The binder covers a patch of loops and a short helical turn on a DUF2141 domain-containing protein from Inhella, where polar and charged side chains lie beside an exposed aromatic ring. The binder is an antibody Fv, numbered sequentially along each chain. Every structure here is computed, and the effect of each substitution is inferred from prediction rather than measured.

Target: MTARTFPRTTATLALALALGALGVSSAQAARLELTVQGLQQAQGQLMLAVYDQPALWLRGKPLTAARIAVSATGAVTHVFEDLPEDAEIAVSAFHDTNGNGRLDSNAMGMPVEPYGFSQDAVGQFGPPKFEAARLKLIGTVKATLTLN

Starting design: VH: EVQLQESGPSLVKPSQTLSLTCSVTGDSISDDDWSWIRKFPGNKLEYMGYINDGGDTYYHPSLKSRISITRDTSKNQYYLQLNSVTTEDTATYYCASEDYFVWGAGTTVTVSS VL: DIVLTQSPATLSVTPGDSVSLSCRASQSVKMNLHWYQQKSHESPRLLIKYIDKRHSGIPSRFSGSGSGTDFTLSINSVETEDFGMYFCQQARSAPATFGGGTKLEIK

Predicted complex (target, then binder):
């Protein structure tokens, strides 16, 4: 029976080549051009995080992140390259004005540093859900969020 | 599986306080946000308020002066108090989980003299 | 308060028909639009959350679409168990508000 296991290498090699071609197709990268508005201080750093898993949203490891020195007030545009095509993602942003690398909050759990989410998402009490902030990545996506 | 059940009086006189209990099974009320919603005759739904996992509350502005939502984590229950009721408070009252989107069966309260 | 306007108020159909129910918001609710079904003598059941995310256990004939202020619940090939009331809800701006409902009834 081992001779009928499909190591019939010829057929397996053909399938492997087809899988390789499909892998190249699925590697089409999406791009997010994110504009963050509402920078009130020309100091510290802008902390960006892109999440692709709802279960990890704001609690776990993001898909990718960026730390951008803030040298002017107003707006900053950052581009995330090589994101998964057709993925649903959500973005968090905060302006780490004191440089401690974390989002400081008051006793009510409300952030005291400027922050924002994709879709300008808001929660009723606490941060918004991933689904409220989601973006669909098809080709190049341009998004804006405003810090509060 | 999270389940919610409302209990309380079906008839309340005007000017009295309406008191309802929501009994929760399948999860701890310390781990979610819990709301009260009512449905008036004529199918109008009103979101009344909620209590979060830390015990903080939100109330609909039109009810803020006479509503109270509280909890007892040892009984896994949370409560609605609505003071100074009128016939306009006649409705079916639902408790609900915010994270699971699960509603209780509802309890109909009539305010009538 | 954000007002949600549902149309039509009543929709009479034969099982097997495909239908669309409209919900319009007085201002943008972004992604925070949910759809509920309520049958007679039952509590509301979540169908669709966040515009187009089917809740667990909801048949694939239910779908949601739209953005910003204009939203649609679609039922592909209505079944006899689908008759009842349908409500949209926004949770973008406090207080959360509901639409007036669409009654789906047998022709």

At the outset, the heavy chain packs against target Gln124 and Phe125, and heavy Asp99 forms a salt bridge with target Lys129. The light chain covers target Gln119, Asp120, Glu131, Ala132 and Arg134, and reaches Glu88. Each trial modifies the best design so far, called the incumbent.

The first trial is heavy Y58R, replacing a CDR-H2 tyrosine that has no steady target contact. Of the two, the starting design and the variant, the better predicted binder is the variant, which becomes the incumbent. Arg58 makes no steady contact at this stage either, so the contacts leave the gain unexplained.

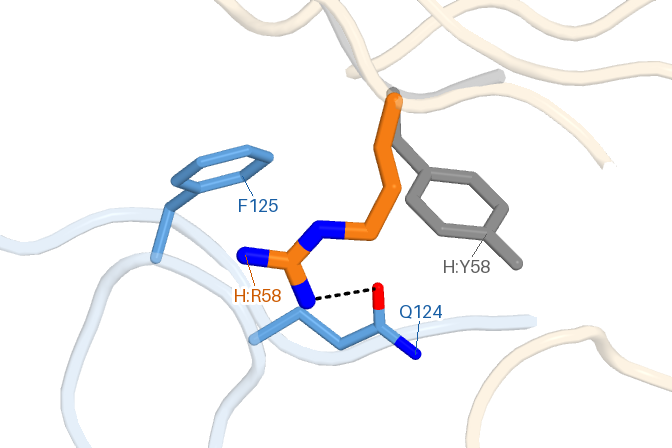
Heavy Y58R near target Gln124 and Phe125, with the old binder laid onto the new pose, the old side chain gray, the new one orange and target residues blue. In every panel, a dashed line is a polar contact in that particular model; the text goes by what most predictions agree on, which may be fewer bonds.

Heavy D33S shortens and neutralizes a CDR-H1 aspartate that also lacks a steady target contact. Predicted binding falls sharply, and Asp33 stays. The variant has no reliable pose. The carboxylate may help organize the neighboring loops, though that is only an inference.

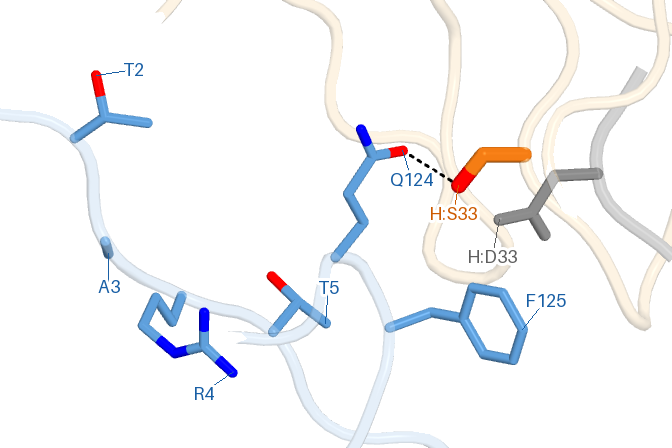
Heavy D33S, with target Thr2 through Thr5, Gln124 and Phe125.

Light Y50D changes a CDR-L2 tyrosine that lies against target Lys129, Glu131 and Ala132 and hydrogen-bonds with Arg134 through the backbone. Against the incumbent, the variant is expected to bind far more weakly and is dropped. The model cannot place it with confidence. Aspartate probably lacks the broad face needed to cover the helical turn, and it brings negative charge near Glu131.

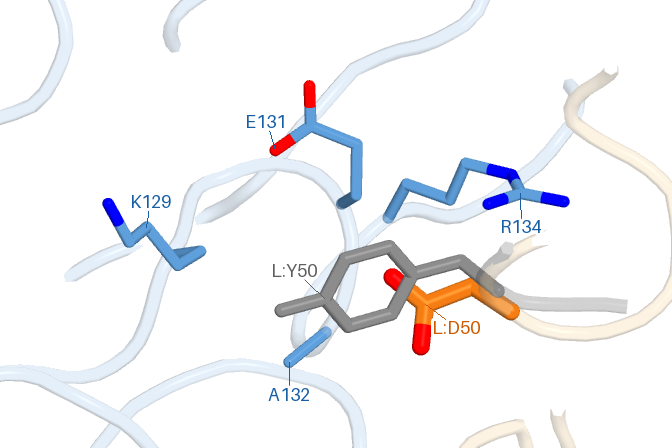
Light Y50D laid onto the earlier pose, with target Lys129, Glu131, Ala132 and Arg134.

Light K30S replaces a CDR-L1 lysine that only grazes target Gln119. Of the two designs, the incumbent is the better predicted binder and is kept. Ser30 gains a hydrogen bond to the Gln119 backbone, so the contacts do not account for the loss. An added hydrogen bond need not be a net benefit, since both partners must give up water to form it.

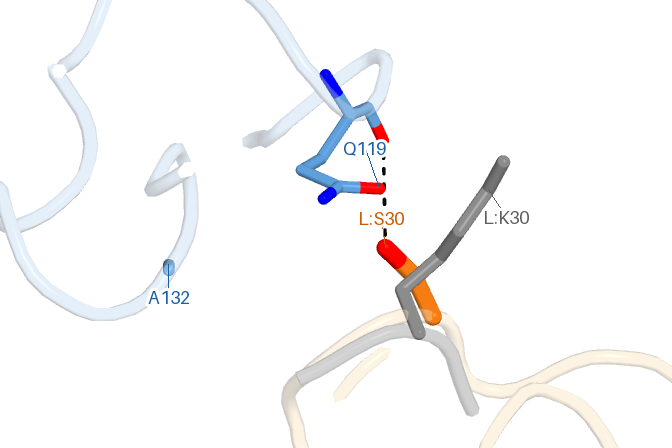
Light K30S beside target Gln119 and Ala132.

Light Y50N puts a small neutral amide in place of the tyrosine covering target Lys129, Glu131 and Ala132. Modelled binding is greatly reduced, and Tyr50 remains. Again no dependable pose emerges. Because asparagine is uncharged, repulsion cannot be the whole story at this position, and loss of the ring is the likelier common cause.

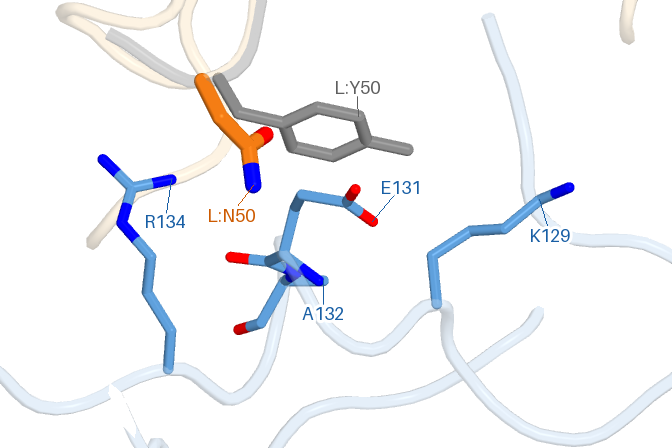
Light Y50N laid onto the earlier pose, with target Lys129, Glu131, Ala132 and Arg134.

Light Q89V alters a glutamine at the base of CDR-L3 with no steady target contact. The variant is predicted to bind much more weakly than the incumbent and is set aside. Its placement is uncertain, and no lost target contact explains this. The position commonly faces the heavy chain in antibodies, so valine may disturb the support beneath the binding loops.

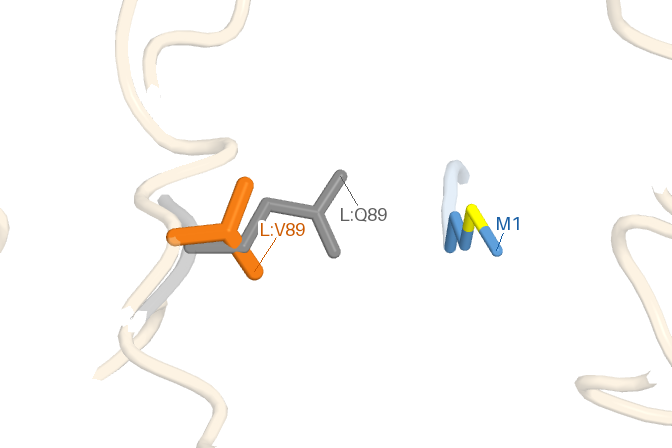
Light Q89V laid onto the earlier pose, with target Met1.

Light M31L exchanges a CDR-L1 methionine that nestles among target Gln119, Ala132 and Arg134. Here the better predicted binder is the variant, and it takes over as incumbent. Leu31 touches the same residues. It plausibly fits the alanine methyl and the nonpolar stems of glutamine and arginine while having less flexibility to lose than methionine.

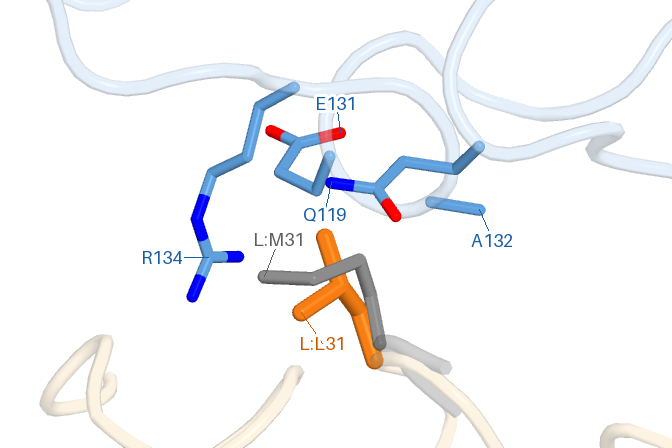
Light M31L among target Gln119, Glu131, Ala132 and Arg134.

Light L31I swaps that leucine, still against target Gln119, Ala132 and Arg134, for its isomer. Computed binding drops steeply, so Leu31 is retained. The variant finds no convincing pose. Isoleucine branches closer to the backbone than leucine does, which suggests that the site needs a particular shape as well as hydrophobicity.

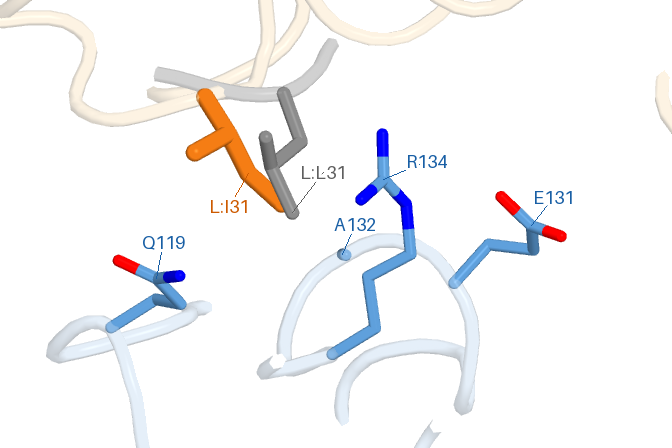
Light L31I with target Gln119, Glu131, Ala132 and Arg134.

The next trial combines heavy D56G/light Y50T. Heavy Asp56, in CDR-H2, rests on target Phe125, while light Tyr50 covers Glu131 and Ala132 and keeps its backbone hydrogen bond with Arg134. Compared with the incumbent, the variant is expected to bind far more weakly, and neither substitution is kept. No trustworthy pose results. Losing the tyrosine could be enough, given the earlier trials, but its effect cannot be separated from that of the glycine.

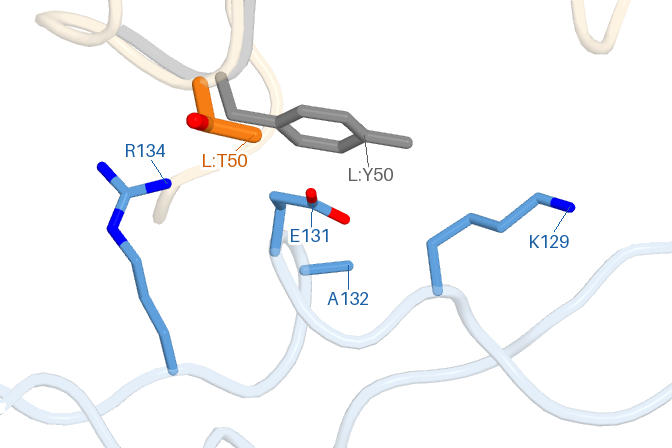
Light Y50T laid onto the earlier pose, with target Lys129, Glu131, Ala132 and Arg134.

Heavy D56S/T57W changes the aspartate on target Phe125 together with its neighbor, a threonine without steady contact. Neither design is clearly the better predicted binder, so the incumbent stands. Ser56 still packs against Phe125, while Trp57 only brushes it. The added ring apparently buries little target surface, although the two substitutions could also offset each other.

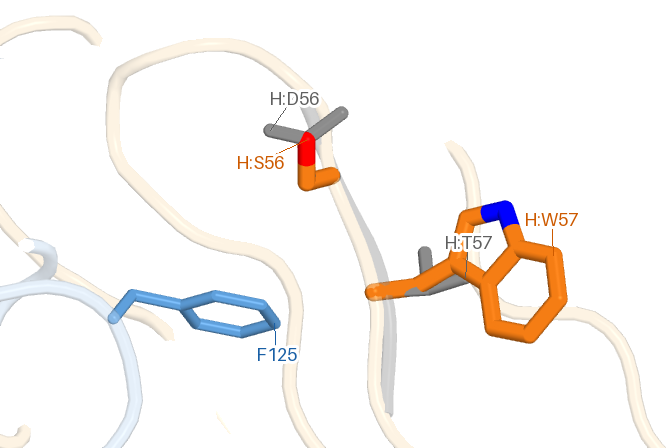
Heavy D56S/T57W beside target Phe125, with the old binder laid onto the new pose.

Light K53N replaces a CDR-L2 lysine in a mixed environment: it forms a salt bridge with target Glu88 but also lies against the like-charged Arg134. Predicted binding is reduced, and the substitution is dropped. Asn53 makes only glancing contact with Glu131 and Arg134. It removes the repulsion, but probably gives up too much by losing both the salt bridge and the packing.

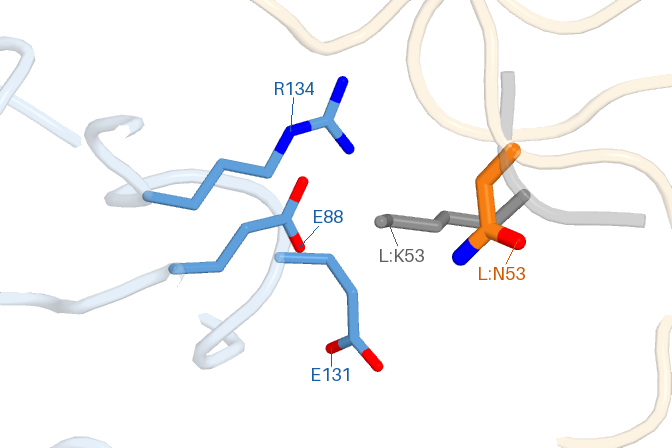
Light K53N with target Glu88, Glu131 and Arg134.

Heavy Y50L substitutes a CDR-H2 tyrosine that presses on target Gln124 and Phe125. The variant is predicted to bind more tightly and becomes the incumbent. Leu50 keeps both contacts. A smaller nonpolar side chain may accommodate the phenyl ring more comfortably, though the contacts alone do not show why it is preferred.

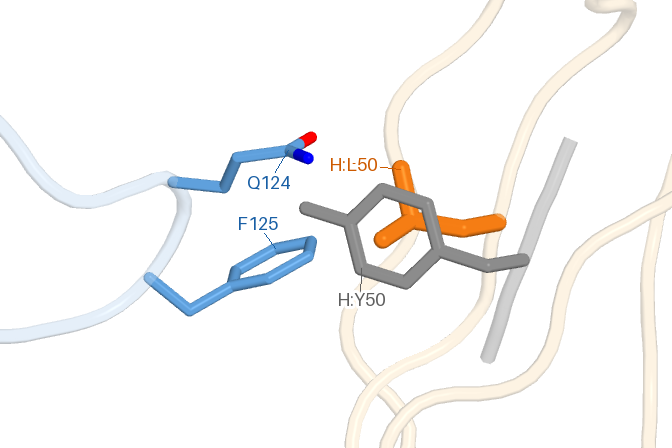
Heavy Y50L against target Gln124 and Phe125.

Heavy D56E lengthens the acidic side chain on target Phe125 by one carbon. Neither design comes out ahead in predicted binding, and Asp56 is kept. Glu56 packs on the same ring. Together with the serine variant, this suggests a position that tolerates some variation in length and charge.

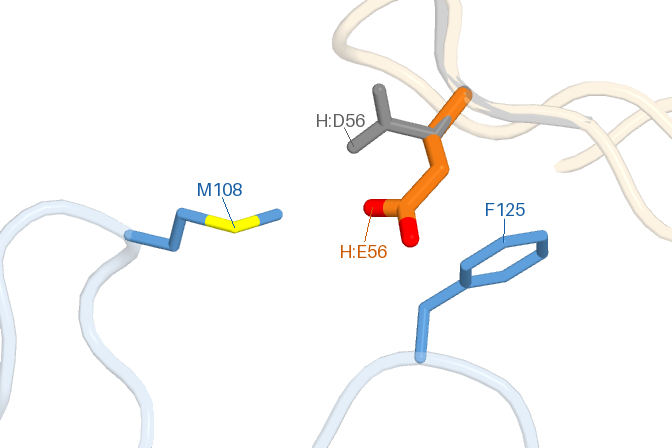
Heavy D56E with target Met108 and Phe125.

Light L31D puts a carboxylate in place of the leucine lodged among target Gln119, Ala132 and Arg134. Modelled binding is far weaker, and Leu31 stays. The variant cannot be placed reliably. Although aspartate could in principle pair with Arg134, the site seems to need nonpolar packing, and burying a charge against Ala132 is probably costly.

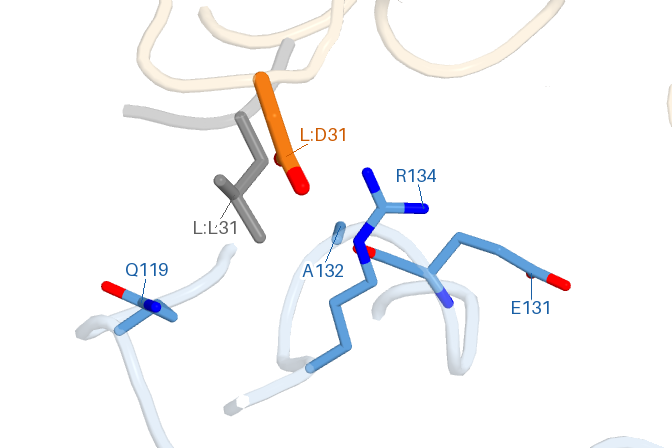
Light L31D with target Gln119, Glu131, Ala132 and Arg134.

Heavy N52G/light K53L removes a CDR-H2 asparagine side chain that packs on target Phe125 and replaces the lysine between target Glu88 and Arg134. Predicted binding improves, and both substitutions carry forward. Light Leu53 packs against Glu131 and Arg134, plausibly relieving the charge repulsion while supplying contact that asparagine could not. Heavy Gly52 scarcely reaches Phe125, but heavy Asp33 now packs on that ring and heavy Arg58 hydrogen-bonds to Gln124, perhaps because the target can settle closer. Neither substitution is tested alone, so the gain belongs to the pair.

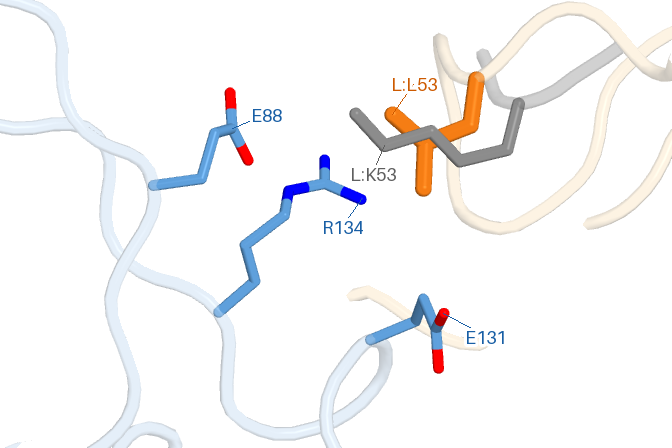
Light K53L with target Glu88, Glu131 and Arg134.

The best design overall carries heavy Y50L/N52G/Y58R and light M31L/K53L. It is predicted to bind far better than the starting design, with a confidently modelled interface.

Final design: VH: EVQLQESGPSLVKPSQTLSLTCSVTGDSISDDDWSWIRKFPGNKLEYMGLIGDGGDTRYHPSLKSRISITRDTSKNQYYLQLNSVTTEDTATYYCASEDYFVWGAGTTVTVSS VL: DIVLTQSPATLSVTPGDSVSLSCRASQSVKLNLHWYQQKSHESPRLLIKYIDLRHSGIPSRFSGSGSGTDFTLSINSVETEDFGMYFCQQARSAPATFGGGTKLEIK

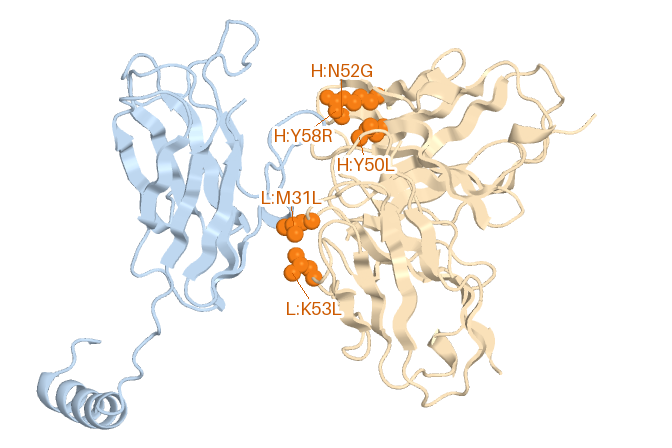
The whole final complex, with the target pale blue, the binder pale orange and the side chains that differ from the start shown as orange spheres.

Around target Ala132 and Arg134, the predictions favor well-shaped packing: the ring of light Tyr50, leucine at light 31, and leucine at light 53, the last tested only alongside heavy Gly52. Around target Phe125, they favor heavy Leu50 with Asp33 and Arg58, whose long polar side chain reaches Gln124, while heavy 56 allows some latitude. Complementary polar contacts persist as well, though none is tested directly: heavy Asp99 with target Lys129, light Asp52 with target Arg134, and light Arg92 with the backbone of target Gln119 and Asp120.

The predictions argue against small polar residues at light 50, isoleucine or aspartate at light 31, asparagine at light 53 and serine at light 30. They also favor keeping heavy Asp33 and light Gln89, whose replacements fare very poorly even though neither residue steadily touches the target when tested.